A phenylalanine on one of the target's helices was the landmark of this site, a ring against which both the framework and CDR2 of the starting nanobody rested. The target was a TY-Chap C-terminal domain-containing protein from Gordonia.

Target sequence: MEYRNQLESLMTLTAEQVDQACAGERINALVTLCYDEYLELRELAEEERANDADDRYAFYLQEASAWRDTARLLREIQAGGAATERAARSA

Starting nanobody: EVQLVESGGGLVQPGGSLTLSCAASGFTFSDYLMAWYRQAPGKKRELVAYIRSNGNTGYMKSVKGRFTISRDNAKNSVYLQMNSLRAEDTAVYYCAAGLSLRSFYYWGQGTLVTVSS

Here is the predicted structure of the unmutated complex.
């Protein structure tokens, strides 16, 4: 419902990117950016687990989850916008 | 000549705030990922927060929601706003620069933050 607050609480996207997302702009590009960040952080987490560096492992896993959740919210915004647009067109 | 110079450290009471600054020179600042690390006496250095060239950020669990990393590419500077400080935040804070989270090439000398009554 309040996507701006949810996006801001994850502390991943910039303010400009949040503005774009809430305006329904550049959603596909932003989702791609989130998955790229997620995959890099997951890879780094796996490397740190092998090196027994617990502090960085937890950091990378947490941030990977935040980027995954960001992508999920972006897809929800996109789906909600599509549903609203379809409903308006049918009226 | 590459330099990273931290400032803004000091003594602060629990619950207080500080802003750390890092002034960079000698490289194309806007292309670099910047980070803050900290090291408490007798402990391993730990990544606190990072900010990519595009402004996207990451934070360690214990500081997320309390600390904010930011950058100003026009001033070649990166900042760490530290709020709701706790005794466990006491450490020397280092500014670092690299092209990926795997490799930080440049390091500052550190600025001491002490959180104590």

All structures and binding outcomes here were computed, not measured. Numbering is sequential along each chain and follows no antibody scheme.

That phenylalanine, F59, met binder L47, Y50 and M60. A neighbouring target helix presented a row of glutamates, with E37 and E40 paired to binder R52, and E43 and E47 to binder R102. Each variant was made from the best design so far, called the parent, and substituted positions always refer to the binder.

## Variant 1: two CDR2 glycines

G to L at position 55 with G to A at position 58 scored far below the parent. G55 had only grazed target T14, and G58 target F59 and E63. The variant could not be placed reliably. Either glycine may have provided clearance or a backbone conformation that other residues adopt poorly.

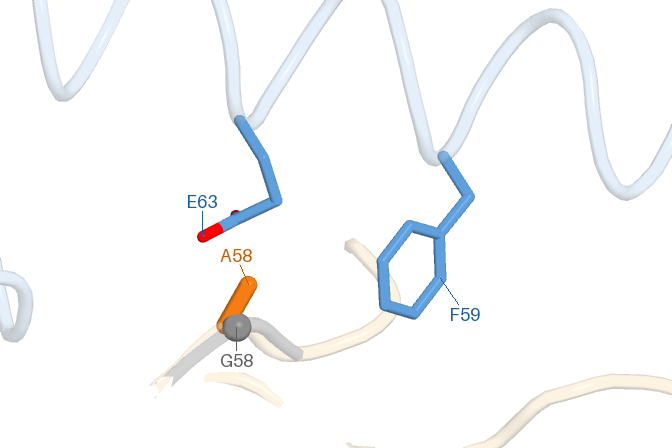
G to A at position 58, overlaid on the parent's pose, with the old residue gray, the new one orange, and target F59 and E63 blue. Dashes in these pictures mark polar contacts in a single prediction; the text goes by what most predictions agree on, which may be fewer bonds.

## Variant 2: positions 59 and 102

Y to D at position 59 and R to M at position 102 were predicted to diminish binding sharply. Y59 had rested on target M11 and made backbone hydrogen bonds to Q62 and E63, while R102 paired with target E43 and E47. No dependable pose emerged, perhaps because both substitutions made the binder more negative against an acidic surface.

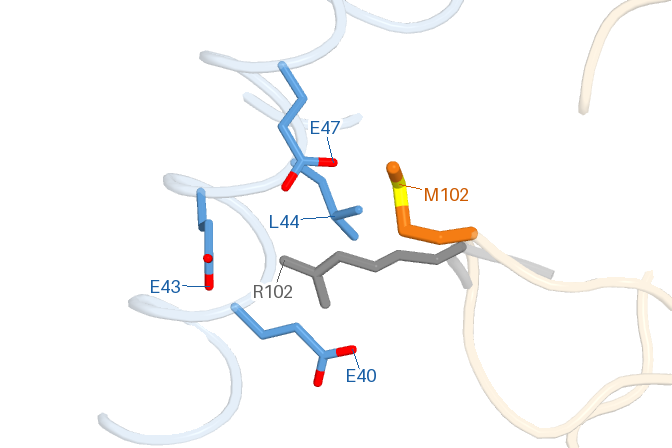
R to M at position 102, overlaid on the parent's pose near target E43, L44 and E47.

## Variant 3: two glutamines and an arginine

This variant combined Y to Q at position 50, N to Q at position 56 and L to R at position 101, and the predicted effect was negative. The glutamines kept contact with target F59 and W67, respectively, but lost the hydrogen bonds to E37, T12 and Q17. R101 formed salt bridges with target E37 and E40, while binder R52 lost its bridge to E40, suggesting that the arginines competed.

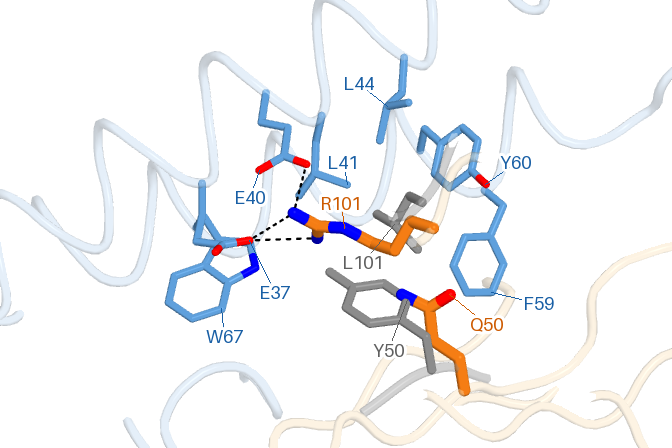
L to R at position 101 and Y to Q at position 50, among target E37, E40, L44 and F59.

## Variant 4: positions 52, 55 and 59

With R to T at position 52, G to R at position 55 and Y to L at position 59, the nanobody was expected to be a much weaker binder. It had no convincing placement. Threonine cannot reproduce the salt bridges to target E37 and E40, and an arginine elsewhere in the loop apparently did not compensate.

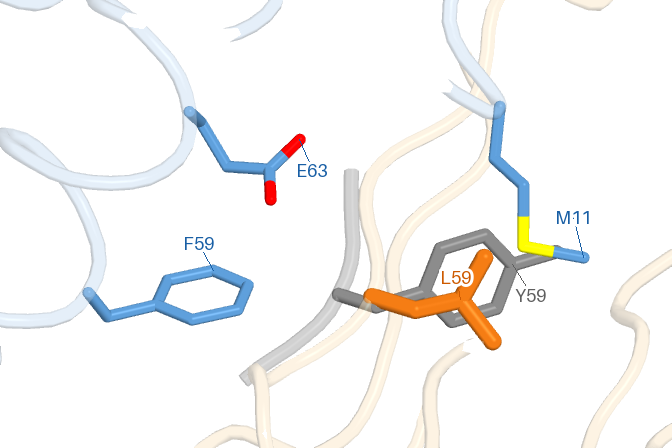
Y to L at position 59, beside target M11, F59 and E63.

## Variant 5: hydrophobic residues in CDR2

R to Y at position 52, N to M at position 54 and N to F at position 56 together scored far below the parent. Besides the R52 salt bridges, the parent had hydrogen bonds from N56 to target Q17 and the T12 backbone, whereas N54 made only glancing contact. The new side chains were ill suited to those polar roles, and the pose was uncertain.

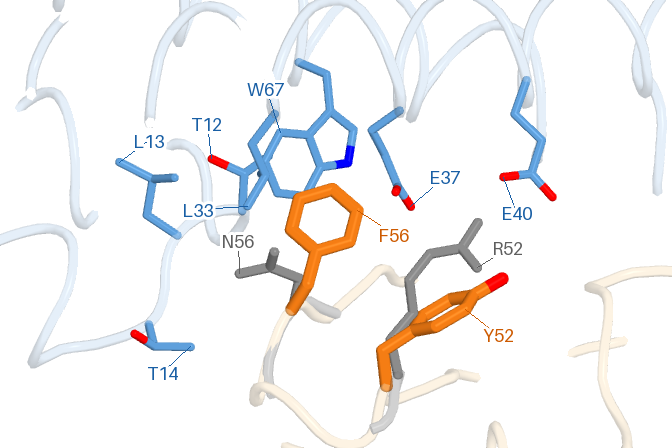
N to F at position 56 and R to Y at position 52, superposed on the parent's pose near target E37, E40 and W67.

## Variant 6: shorter polar side chains

For Y to H at position 50 with N to S at position 56, the predicted effect was strongly negative. Y50 had hydrogen-bonded to target E37 and leaned on F59, and N56 had lain against target W67. The shorter replacements may have fallen short of these partners, though there was no reliable complex to check.

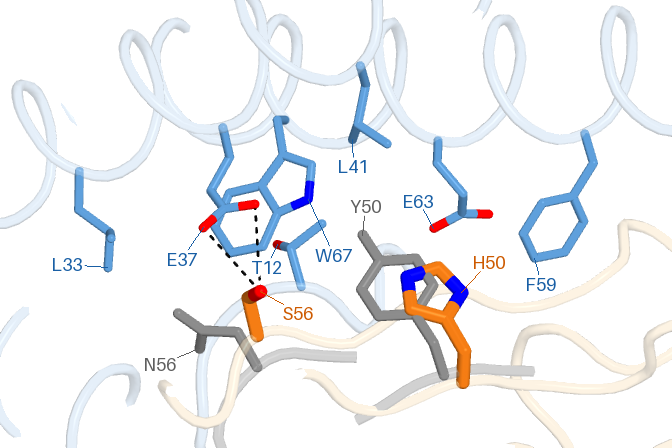
N to S at position 56 and Y to H at position 50, with target T12, E37, F59 and W67.

## Variant 7: positions 52 and 101

R to L at position 52 and L to I at position 101 were predicted to diminish binding greatly. No trustworthy pose remained. Leucine removed the charge facing target E37 and E40, a likely cost, although isoleucine's branching could also have disturbed the fit against target L44.

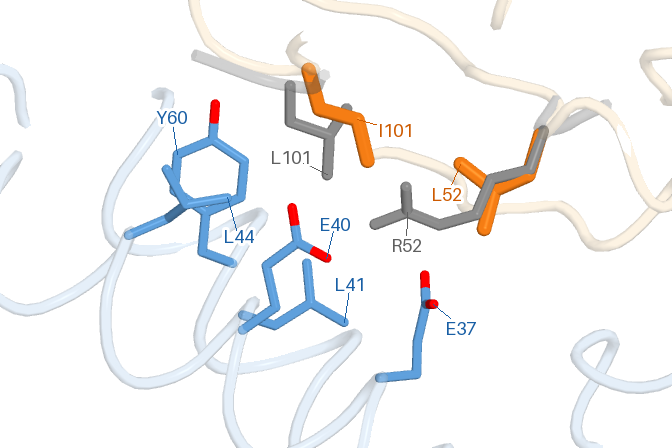
L to I at position 101 and R to L at position 52, laid onto the parent's pose by target E37, E40 and L44.

## Variant 8: positions 56 and 59

N to L at position 56 with Y to H at position 59 scored above the parent and replaced it. L56 gave up the asparagine's hydrogen bonds but nestled against target L33 and E37 as well as W67. H59 kept the contact with target M11 and the backbone bond to Q62, though not that to E63.

Binder Y50 and T57 also lost hydrogen bonds. Covering the hydrophobic patch at target L33 and W67 plausibly outweighed these losses, but the two substitutions were not tested separately.

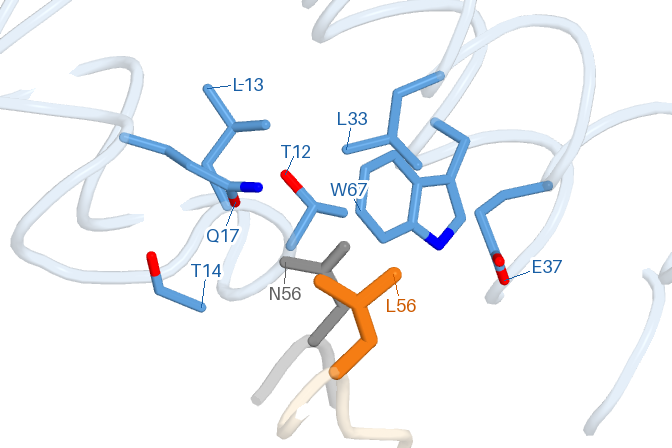
N to L at position 56, surrounded by target T12, Q17, L33, E37 and W67.

## Variant 9: aromatic rings at 50 and 101

Y to W at position 50 plus L to Y at position 101 gave what was expected to be a far weaker binder. In the parent, Y50 sat against target F59, and L101 against target L44 and Y60. The variant found no settled placement, possibly because the bulkier side chains crowded these contacts.

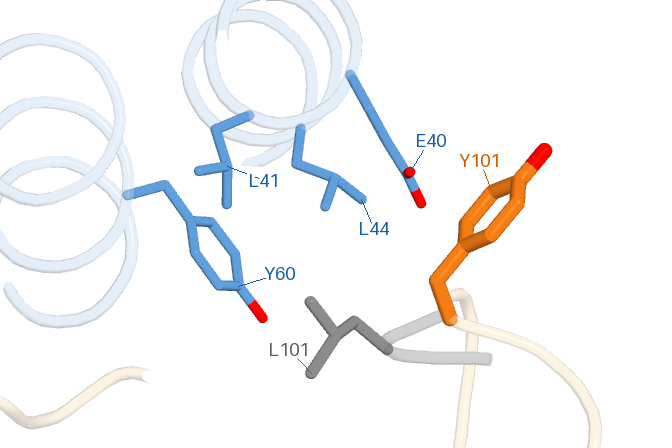
L to Y at position 101, overlaid on the parent's pose beside target L41, L44 and Y60.

## Variant 10: positions 56, 59 and 100

L to N at position 56, H to Y at position 59 and S to N at position 100 had a negative predicted effect. N56 recovered its hydrogen bonds to target T12 and Q17 but lacked leucine's packing against L33 and E37. N100 merely brushed target E40. This near reversal supported the L56 and H59 pair, which stayed in the parent.

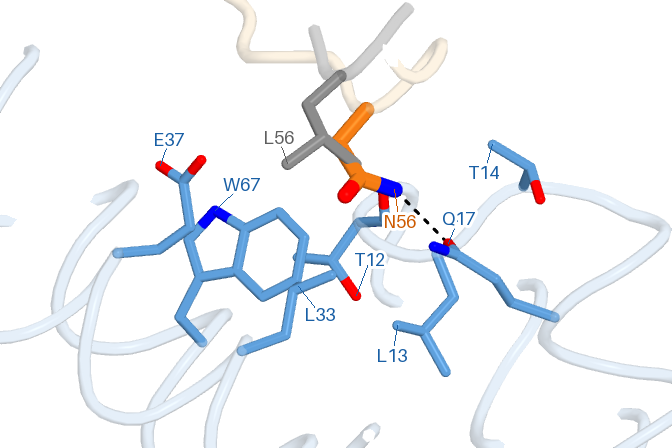
L to N at position 56, near target T12, Q17, L33 and W67.

## Variant 11: positions 57 and 101

Pairing T to L at position 57 with L to Y at position 101 was predicted to diminish binding severely. T57 had scarcely reached target M11 and E63, whereas L101 lay against target L44 and Y60. Tyrosine at 101 again coincided with an unresolved pose, hinting at a poor fit there.

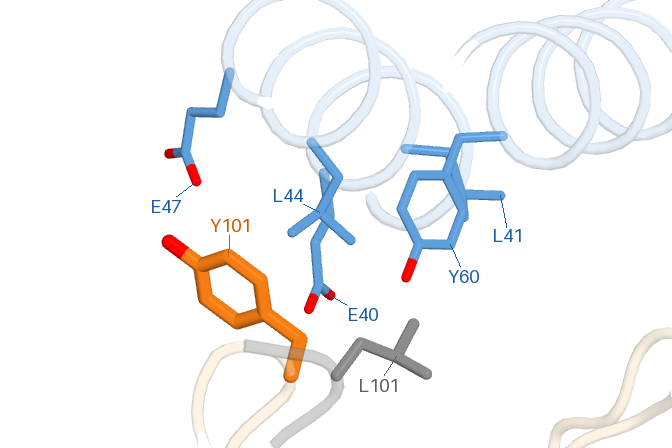
L to Y at position 101, superposed on the parent's pose among target E40, L44, E47 and Y60.

## Variant 12: a proline and two acids

S to P at position 53, S to E at position 103 and Y to D at position 105 were predicted to boost binding, and all were carried forward. None of these positions touched the target steadily before or after, and binder L101 lost its packing against target Y60, so the contacts did not explain the gain. Proline may have stiffened CDR2, but that is conjecture.

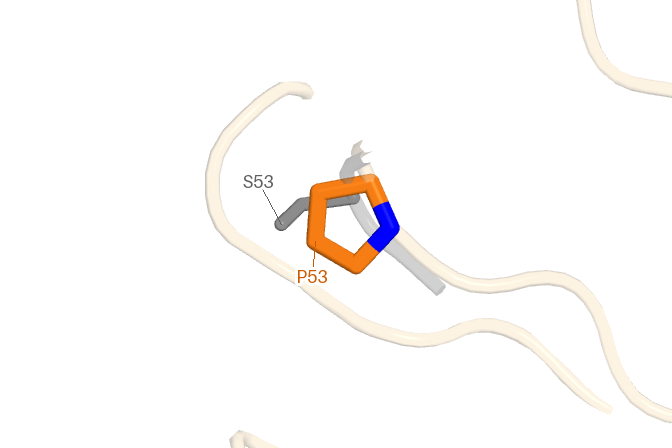
S to P at position 53, with no target residue near enough to draw.

## Variant 13: positions 52, 58 and 101

The combination of R to Y at position 52, G to S at position 58 and L to V at position 101 scored far below the new parent. No credible pose was found. Tyrosine lacked the charge for target E37 and E40, serine added bulk near target F59, and valine shortened the reach toward target L44. Any of these could have contributed.

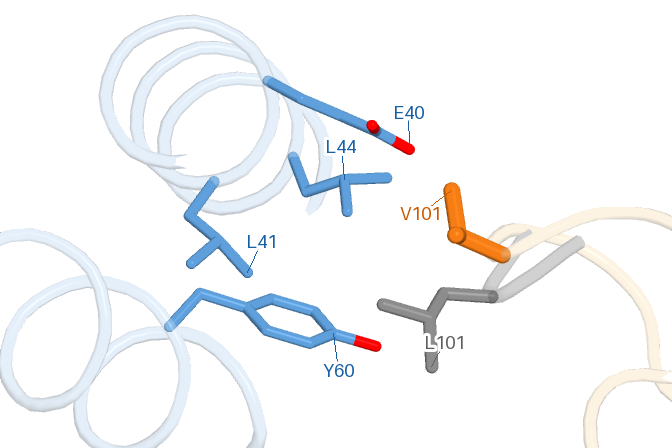
L to V at position 101, laid onto the parent's pose near target L41, L44 and Y60.

## Variant 14: positions 52, 56 and 104

With R to H at position 52, L to D at position 56 and F to L at position 104, the predicted effect was heavily negative. The complex was poorly defined. Mostly neutral histidine would replace the R52 salt bridges badly, and aspartate would put a negative charge where L56 had touched target E37. F104 had no steady contact to lose.

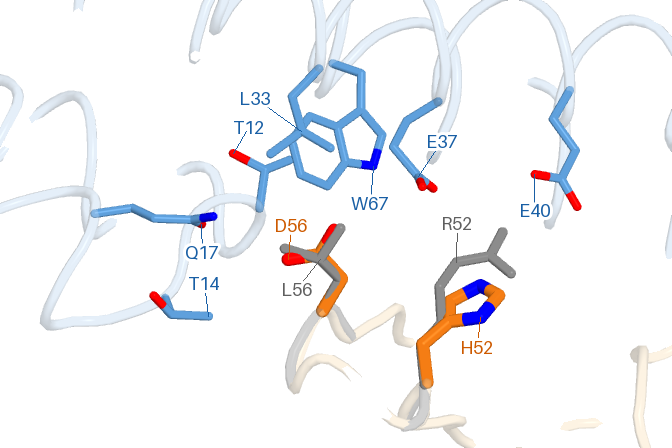
L to D at position 56 and R to H at position 52, overlaid on the parent's pose with target L33, E37, E40 and W67.

## Variant 15: three smaller residues

L to V at position 56, H to G at position 59 and L to V at position 101 were expected to make a much weaker binder. The original side chains had covered target W67, M11 and L44, respectively. Trimming them together probably removed too much packing, and the nanobody could not be positioned with confidence.

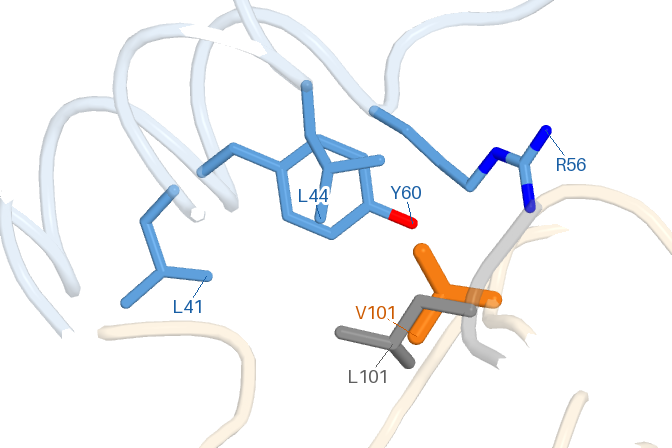
L to V at position 101, superposed on the parent's pose beside target L44, R56 and Y60.

## Variant 16: positions 52, 55 and 58

R to N at position 52, G to R at position 55 and G to N at position 58 scored far below the parent. As in variant 4, moving the arginine from its place opposite target E37 and E40 came with no reliable pose. Replacing both glycines may also have distorted the loop.

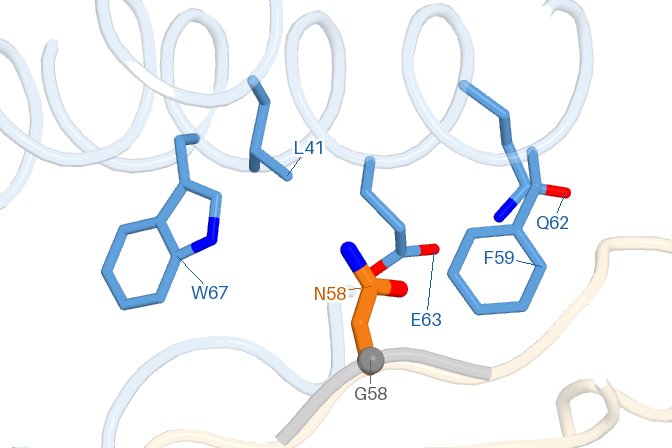
G to N at position 58, laid onto the parent's pose near target F59, Q62 and E63.

## Variant 17: positions 50 and 58

Y to D at position 50 and G to V at position 58 were predicted to diminish binding drastically. Y50 had pressed against target F59, with G58 just touching that residue. The binding mode became uncertain. Aspartate offered little nonpolar surface, and valine may not have fitted.

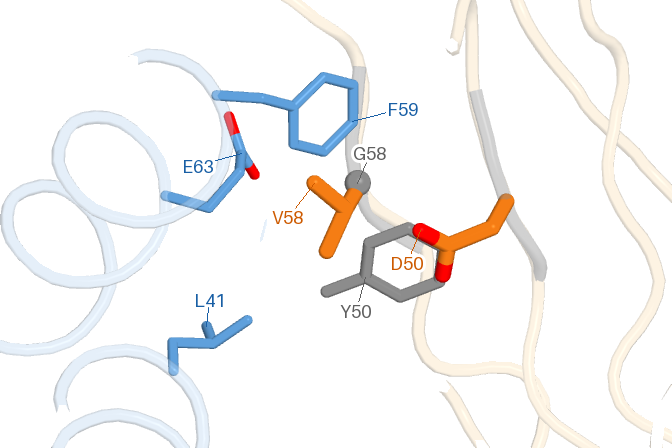
G to V at position 58 and Y to D at position 50, overlaid on the parent's pose by target L41, F59 and E63.

## Variant 18: positions 50 and 102

After Y to L at position 50 and R to E at position 102, the nanobody was expected to be a weaker binder. Packing against target F59 and L44 survived, but the salt bridges to target E43 and E47 disappeared, and E102 sat near E47, where repulsion was likely. Binder L56 also lost contact with target L33 and E37, and H59 lost its backbone bond to target Q62.

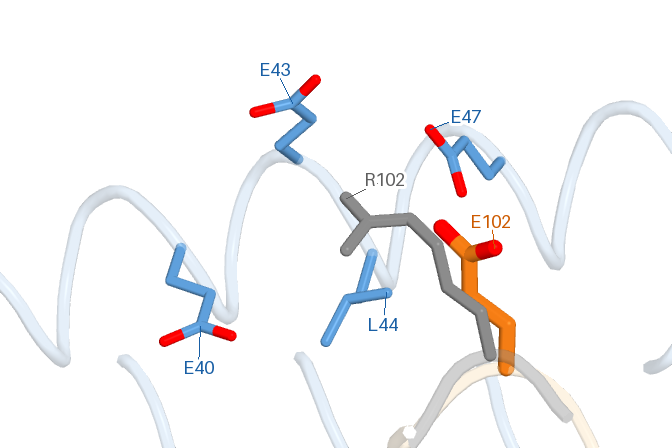
R to E at position 102, with target E40, E43, L44 and E47.

## Variant 19: positions 33 and 52

L to Y at position 33 with R to K at position 52 had a positive predicted effect, and both were kept. K52 retained the salt bridges to target E37 and E40 without arginine's packing against E37, suggesting that charge was the important property. In CDR1, Y33 lightly touched target E40, where the leucine had made no steady contact. These small changes did not reveal which substitution helped.

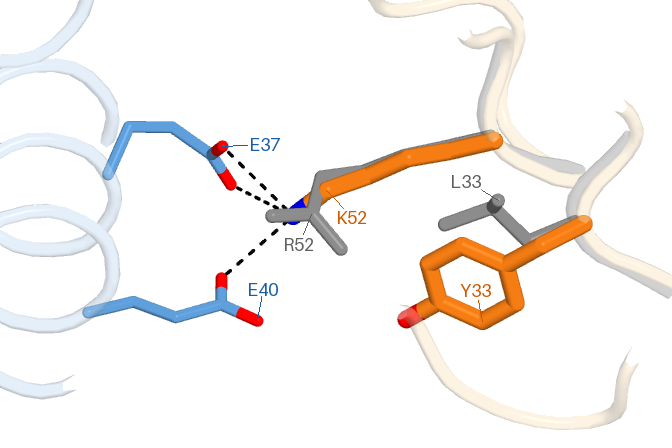
R to K at position 52 and L to Y at position 33, beside target E37 and E40.

## The resulting design

The best design was variant 19: EVQLVESGGGLVQPGGSLTLSCAASGFTFSDYYMAWYRQAPGKKRELVAYIKPNGLTGHMKSVKGRFTISRDNAKNSVYLQMNSLRAEDTAVYYCAAGLSLREFDYWGQGTLVTVSS

It carried Y33, K52, P53, L56, H59, E103 and D105, scored far above the starting nanobody, and had a confidently predicted interface.

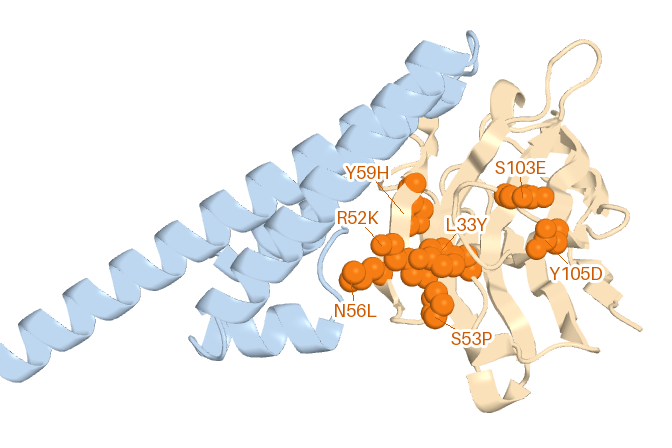
The whole final complex, with the target pale blue, the binder pale orange, and side chains that differ from the start as orange spheres.

## What this target wants

The predictions favored positive charges placed directly opposite the target's glutamates: lysine or arginine at binder position 52 for E37 and E40, and arginine at 102 for E43 and E47. Around these they favored nonpolar packing, with binder L56 on target W67, Y50 on F59, H59 on M11 and L101 on L44. The unvaried framework completed the modelled interface, with L47 and M60 against target F59, K61 against target Q62, and K64 paired with target E63.

The predictions disfavored variants that removed the positive charge at 52 or 102, replaced G55 or G58, exchanged Y50 or L101, or put an acid at a position contacting the target. Acids were accepted at 103 and 105, which made no steady contact. Because every variant carried several substitutions, each of these preferences remains an inference from combined changes.